# Tuning a nanobody against a PqqD family chaperone

The target is a PqqD family peptide modification chaperone from *Nocardioides yefusunii*.

Target sequence: MSNAADAPLPAAPAAGSGALSHSPDVAHTSVDPSGRHALVDLSSPSTPPRILAGPAAVIWECVDGSRDRAAVVAAVADEVGLSPDEVRDDVEGFVGELLGLGLLREGPA

Starting nanobody, numbered sequentially along its chain: QVQLVESGGGLVQAGGSLRLSCAASGRTRGVFRMGWFRQAPGKERESVAAISWRNGYTHYADSVKGRFTISRDNSKNTVYLQMNSLKPEDTAVYYCAAEKWKGRSPNDYSTYWGQGTQVTVSS

In silico complex, binder last:
Amino acid sequence: MSNAADAPLPAAPAAGSGALSHSPDVAHTSVDPSGRHALVDLSSPSTPPRILAGPAAVIWECVDGSRDRAAVVAAVADEVGLSPDEVRDDVEGFVGELLGLGLLREGPA
Amino acid sequence: QVQLVESGGGLVQAGGSLRLSCAASGRTRGVFRMGWFRQAPGKERESVAAISWRNGYTHYADSVKGRFTISRDNSKNTVYLQMNSLKPEDTAVYYCAAEKWKGRSPNDYSTYWGQGTQVTVSS
């Protein structure tokens, strides 16, 4: 039975921890001049490419390796001409989804 | 809810230039990208160029890079497409498009289209 815990895993970083970046295991390219991105997870080559379009593409573009979650929310809000409050929940939810899929990485605070 | 009016199309000889304009009006809050598409007879509509409304990032189809320049005037809610070194292959109806986000799911955005302006490049 291998249920014994290893050393406790650190808690997942809170919102606004370290900088977000694109995973090095992901190849991506602009698909056409409409600003879509095709993402291919090189560590799981049987997975179909993911297409990010519209606001999803904007969020992806705003993750530049220097911004924590709050800074990404602010950058997206500024880019789309809405307030951070208007977009926060949806941007954070999407960032969380990409982190869970391994398409983004979050560094230490 | 967003109205787009294109202008500037016409007939021009190969090697010539045209400048297209697209003025946006109506409920433009949340518009984050504007751009140009084109459709030649018997072909699918294709993206030509796009510009992010706030930060000004530009995107171009490979076939127009170095010849076409997209720009914007935020004070007039207008984007422009400067088309230089025109080729007969550029002949198409050019459509302005605007993408607007309401701040919900990133997959829940709207695209608005103009009526199109004809560009004809004769050899």

However plausible they look, all structures and binding effects here are computed, and none is measured.

## 1. What happens when Trp101 becomes isoleucine?

W101I, in the binder's CDR3, is predicted to diminish binding. Tryptophan spans the target's Pro55, Val80 and Val87, whereas isoleucine reaches only the first two. The binder's Pro106 also loses touch with Pro55. Isoleucine is hydrophobic but probably too small to cover this patch, so the starting sequence remains the working design.

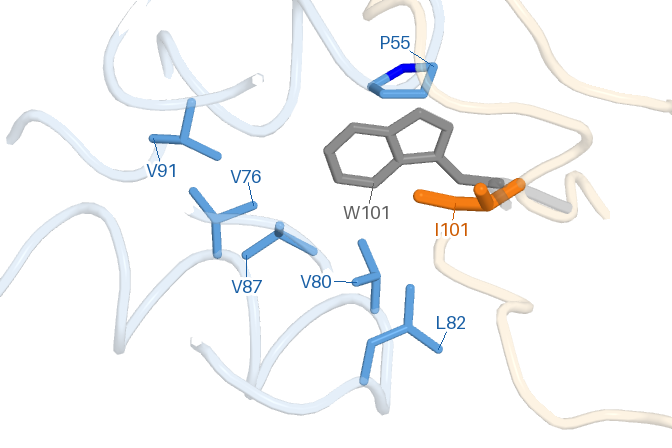
W101I near target Pro55, Val80 and Val87, with the old side chain in gray, the new one in orange and target residues in blue. Throughout, dashed lines are the polar contacts of just the one model drawn; only those that persist from model to model count as bonds in the text.

## 2. Does a hydroxyl on Phe32 matter?

With F32Y in CDR1, predicted affinity rises. Both rings rest against the target's Gly54, Pro55, Val58 and Val80, so the contacts do not explain the gain. Tyrosine preserves the aromatic packing while adding a polar tip, and this variant becomes the working design.

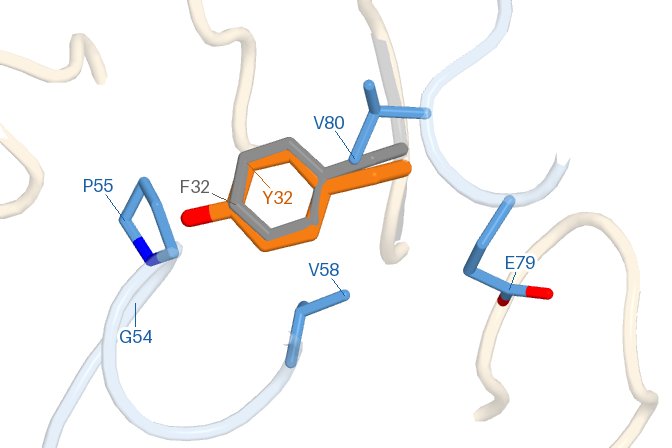
F32Y beside target Gly54, Pro55, Val58 and Val80.

## 3. How does threonine fare at position 101?

W101T is predicted to be harmful. Of tryptophan's three target partners, threonine retains only Val80. The binder's Pro106 gains a backbone hydrogen bond to target Ala56 but pulls away from Pro55 and Ile59. Two smaller residues have now fallen short, suggesting that this site needs a broad nonpolar surface. Trp101 stays.

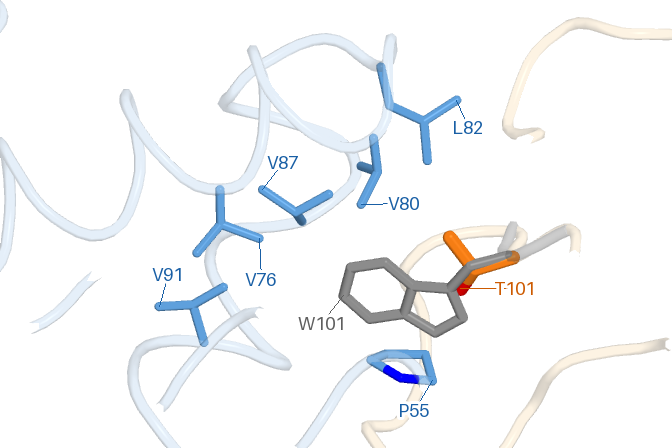
W101T with target Pro55, Val80 and Val87.

## 4. What do three new rings across the CDRs do?

R29H+Y57W+G103Y is computed to be unfavorable and is set aside. In CDR1, His29 still touches the target's Leu82, but the salt bridge to Glu86 becomes a hydrogen bond. Trp57 in CDR2 finds no stable partner. Tyr103 in CDR3 adds contacts with Leu82 and Glu86, and the binder's Trp101 gains others. Losing the charge pair may outweigh these additions, though no mutation is isolated.

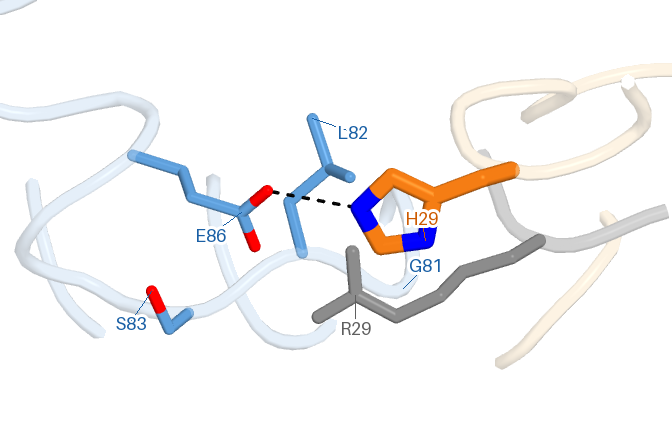
R29H near target Leu82 and Glu86.

## 5. How does CDR3 respond to more bulk?

Predicted affinity falls with G103I+P106F+Y109W. The binder's Pro106 nestles among target Pro55, Ala56, Ile59 and Phe94, while phenylalanine keeps only Phe94 and adds Asp90. Ile103 meets target Glu86 and Trp109 reaches Ala53, but the binder's Tyr32 loses Pro55. The larger residues may disturb the fit around that target proline, and none is kept.

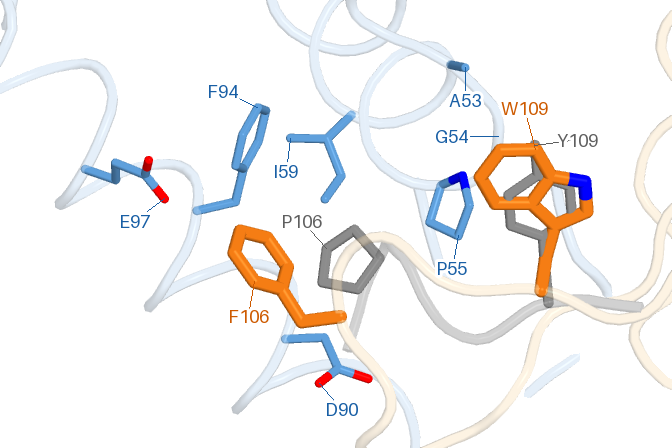
P106F and Y109W around target Ala53, Pro55, Asp90 and Phe94.

## 6. Does position 55 need to be polar?

N55I, in CDR2, is predicted to be harmless but brings no gain. Isoleucine lies against the target's Glu79 as asparagine does, though the backbone hydrogen bond to it disappears. That bond seems dispensable here, or is offset by a new contact between binder Tyr109 and target Ala53. The working design keeps Asn55.

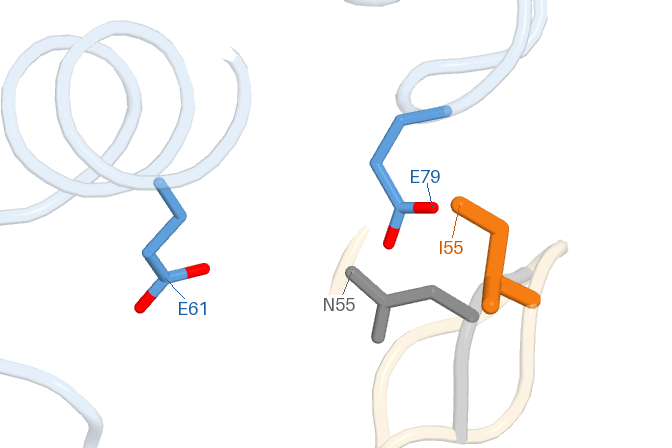
N55I beside target Glu61 and Glu79.

## 7. What if the charge at position 29 is reversed?

R29E is predicted to diminish binding. Arginine lays its long side chain against the target's Leu82 and forms a salt bridge with Glu86. Glutamate holds neither contact, plausibly because Glu86 repels it, and the binder's Asn55 also loses its hydrogen bond to Glu79. This lone mutation supports keeping Arg29.

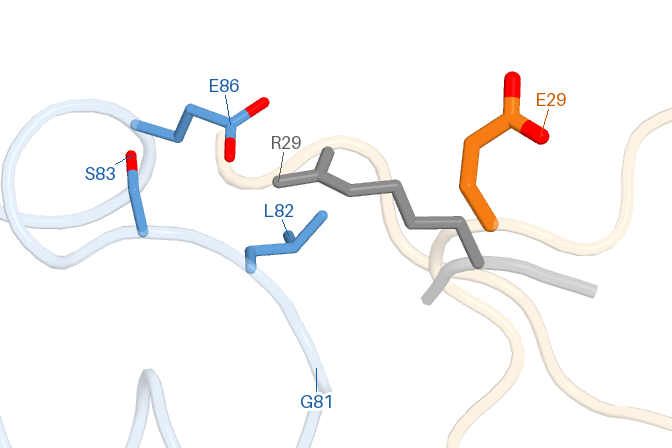
R29E near target Leu82 and Glu86.

## 8. What does the side chain of Arg104 contribute?

R104G leaves predicted affinity about level. This CDR3 arginine only grazes the target's Asp90. Glycine forms a backbone hydrogen bond to Asp90 while the neighboring Ser105 loses its own, so one bond effectively replaces another. The side chain appears to contribute little, and the working design is unchanged.

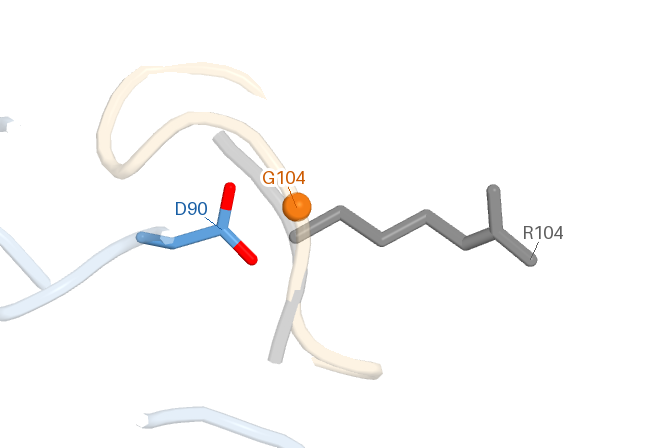
R104G next to target Asp90.

## 9. What comes of arginine at 50 with two CDR3 mutations?

A50R+R104N+P106L is predicted to be harmful and is dropped. Arg50 in CDR2 reaches the target loop at Pro33 and Gly35, hydrogen bonding to the Pro33 backbone. Asn104 remains marginal, and Leu106 trades target Ala56 for Asp90. Elsewhere, binder Tyr32 loses Pro55 and binder Arg54 loses a salt bridge to Asp78. The new contacts may come at the expense of established ones.

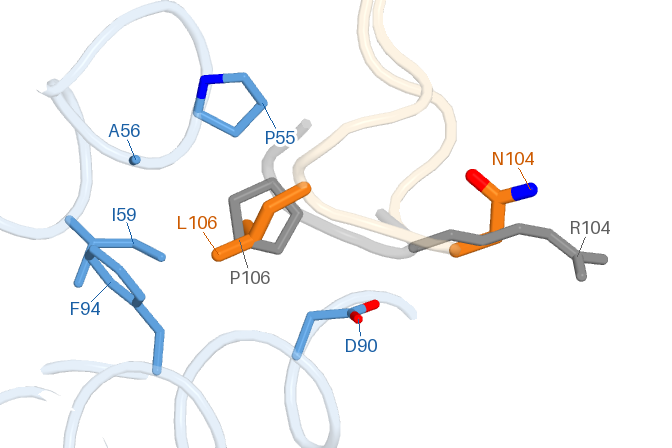
P106L and R104N near target Pro55, Ile59, Asp90 and Phe94.

## 10. How does serine at 106 fare alongside Lys104 and Trp109?

R104K+P106S+Y109W is computed to be unfavorable, so the working design stands. The backbones of Lys104 and Ser106 form hydrogen bonds to the target's Glu86 and Asp90, respectively, and Trp109 matches tyrosine's contacts with Gly54 and Pro55. However, serine gives up all of proline's nonpolar packing, including that with target Phe94. This is a plausible cause, though serine is never tried alone.

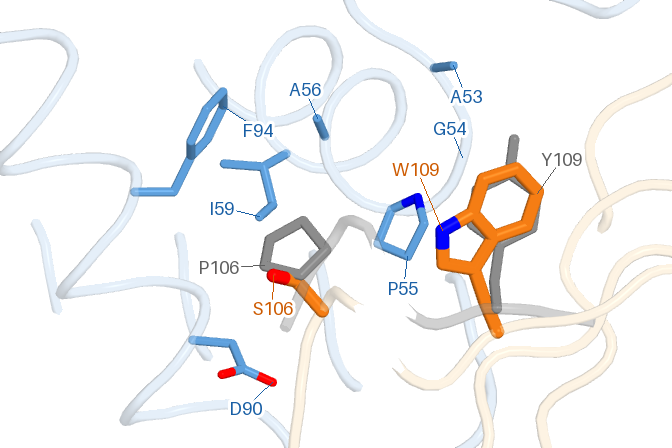
P106S and Y109W with target Pro55, Ile59, Asp90 and Phe94.

## 11. What happens when two arginines become serine and Ser105 becomes asparagine?

With R29S+R54S+S105N, predicted affinity falls. Ser29 has no lasting target contact, and Ser54 in CDR2 holds Glu79 but not Asp78, so two salt bridges vanish. The binder's Asn55 also lets go of Glu79, while Asn105 preserves the backbone bond to target Asp90. This acidic surface probably favors long, positive side chains, and the variant is discarded.

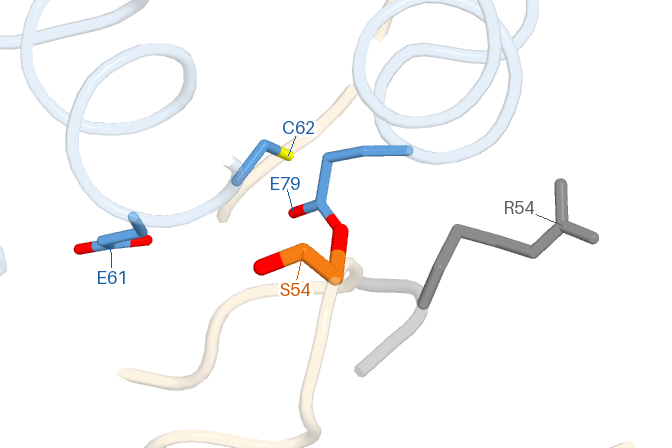
R54S near target Glu61 and Glu79, with the old binder laid onto the new pose.

## 12. What do leucine, glycine and valine do at 33, 105 and 106?

R33L+S105G+P106V is predicted to boost binding and becomes the working design. In CDR1, Leu33 rests against the target's Ser34, replacing arginine's hydrogen bond to its backbone. Gly105 keeps the backbone bond to Asp90, and Val106 retains only Phe94. The binder's Trp101 and Tyr109 pick up Asp90 and Ala53, respectively, while Arg54 loses its salt bridge.

These contacts do not readily explain the gain. Removing a positive charge near target Arg36 may help, as may freeing the CDR3 backbone, but the credit belongs to the set.

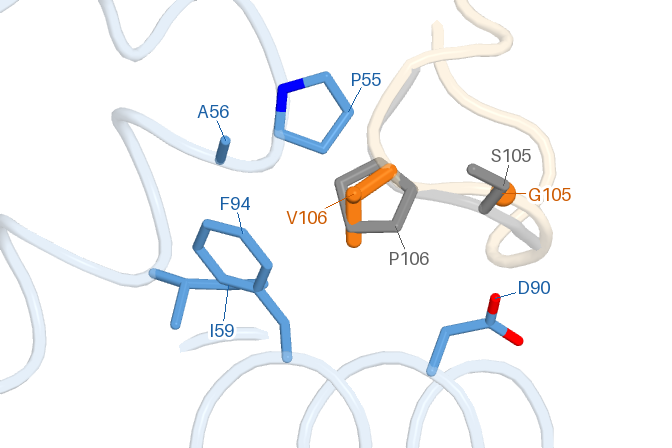
P106V and S105G near target Pro55, Asp90 and Phe94.

## 13. What follows from leucines at 28 and 103 with glycine at 104?

T28L+G103L+R104G is computed to be roughly neutral and is not adopted. Position 28 in CDR1 stays clear of the target with either residue. Leu103 settles against target Leu82, Glu86 and Val87, which glycine hardly reaches, and Gly104 hydrogen bonds to Asp90 through its backbone. The interface looks fuller, yet extra contacts need not raise predicted affinity.

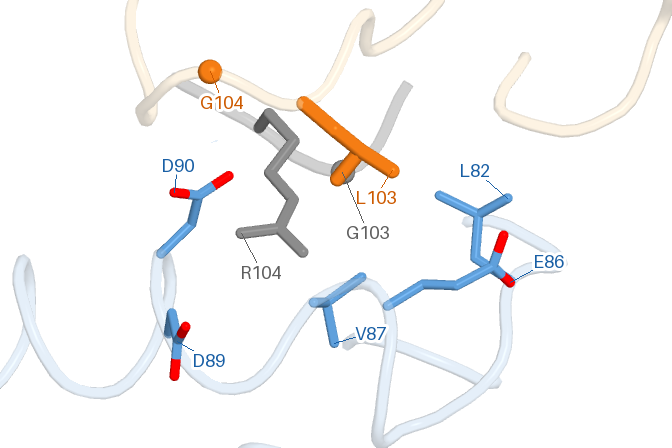
G103L and R104G beside target Leu82, Glu86, Val87 and Asp90.

## 14. How does CDR2 take valine, proline and tyrosine?

A50V+S52P+R54Y is predicted to diminish binding. Val50 touches the target's Pro33 and Ser34, and Tyr54 contacts Val58, Glu61 and Glu79, hydrogen bonding to both glutamates. But Pro52 has no stable partner, and the binder's Asn55 loses Glu79. Proline may distort the loop, or the lost positive charge may matter. None of the three is carried forward.

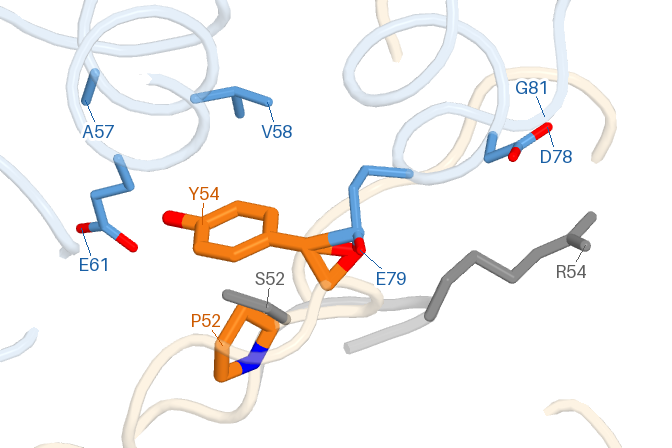
R54Y and S52P near target Val58, Glu61 and Glu79.

## 15. What does aspartate at 99 do alongside Leu103 and Gly104?

E99D+G103L+R104G is predicted to be helpful and becomes the working design. In CDR3, Glu99 only brushes the target's Gly54, whereas the shorter Asp99 forms a salt bridge with Arg36. The binder's Leu33 and framework Phe37 also close in on that arginine. Leu103 and Gly104 make the same contacts as in variant 13.

Since that variant is neutral, the comparison points toward Asp99. It is not a clean test, because variant 13 also carries T28L.

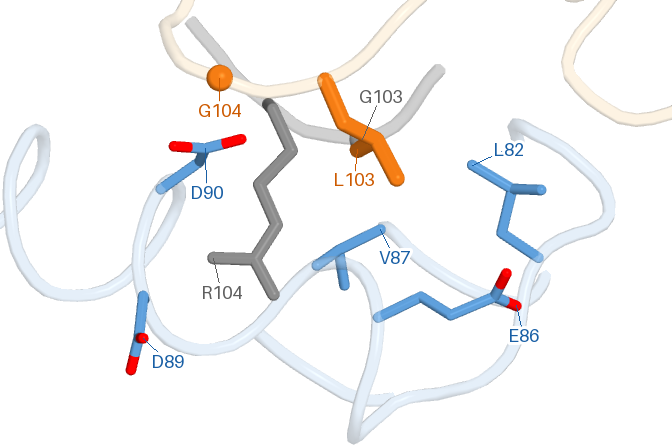
G103L and R104G with target Leu82, Glu86, Val87 and Asp90.

## 16. What is the effect of changing positions 29, 30 and 53 together?

R29Y+G30Q+W53G is computed to be unfavorable and is not kept. Tyr29 hydrogen bonds to the target's Glu86 but loses the salt bridge and the Leu82 contact. Gln30 forfeits glycine's backbone bond to target Val80. Position 53 in CDR2 is peripheral either way, though its neighbor Arg54 shifts from target Asp78 and Glu79 to Gly81. Weaker anchoring of both loops is a likely explanation.

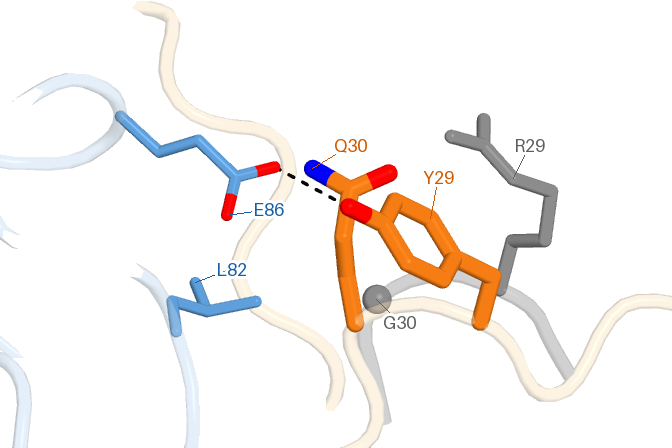
R29Y and G30Q near target Leu82 and Glu86, with the old binder laid onto the new pose.

## 17. How do Asn52, Lys97 and Ser109 work together?

Predicted affinity falls sharply with S52N+A97K+Y109S, and the working design stays. Asn52 in CDR2 and Lys97 at the base of CDR3 scarcely meet the target. Ser109 keeps target Pro55 but loses Gly54, and the binder's Leu33 and Phe37 both lose Arg36, although Trp101 gains contacts. Lysine may repel that arginine, and serine cannot cover the surface a ring does, but their effects cannot be separated.

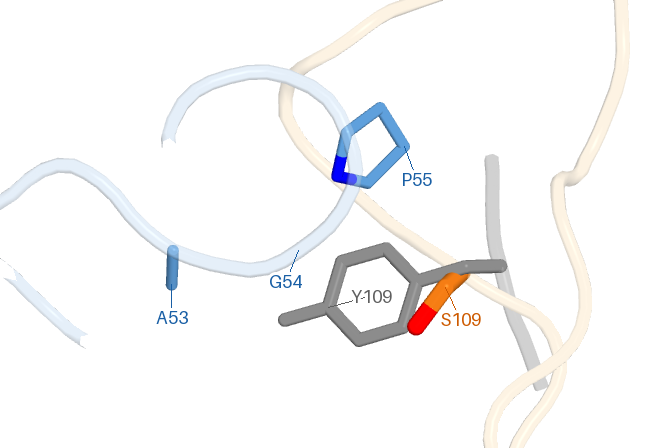
Y109S beside target Ala53, Gly54 and Pro55.

## The resulting design

Variant 15 is the best overall, carrying F32Y+R33L+E99D+G103L+R104G+S105G+P106V. Its predicted binding is far better than that of the starting nanobody, and its interface is modelled with confidence.

Final sequence: QVQLVESGGGLVQAGGSLRLSCAASGRTRGVYLMGWFRQAPGKERESVAAISWRNGYTHYADSVKGRFTISRDNSKNTVYLQMNSLKPEDTAVYYCAADKWKLGGVNDYSTYWGQGTQVTVSS

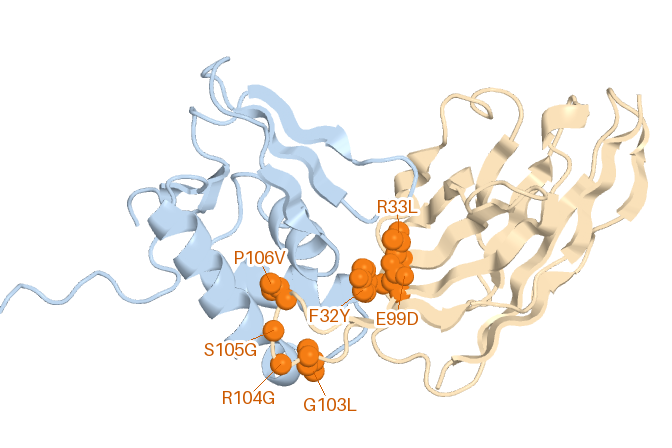
The final complex, with the target in pale blue, the binder in pale orange and side chains that differ from the start as orange spheres.

## What does this target want from a binder?

The predictions favor aromatic cover for the nonpolar surface around target Pro55, Val58, Val80 and Val87. Single mutations support tryptophan at binder position 101 and tyrosine at 32, and Tyr109 adds a ring over target Gly54 and Pro55. Nearby, the best design places Leu103 against target Leu82 and Val87 and a compact Val106 against Phe94, while glycines at 104 and 105 offer their backbones to Asp90.

Around this core, the predictions favor complementary charges: binder Arg29 for target Glu86, Arg54 for Asp78 and Glu79, and Asp99 for Arg36, with nonpolar Leu33 and Phe37 alongside it. Only Arg29 is tested alone, so the other pairings are less certain.

The clearest things to avoid are a smaller residue at binder position 101 and a negative charge at 29. Combinations that put phenylalanine, leucine or serine at 106 also lower predicted affinity, and the one pairing Lys97 with Ser109 and Asn52 lowers it most. Throughout, new contacts are a poor guide when established ones are lost to make them.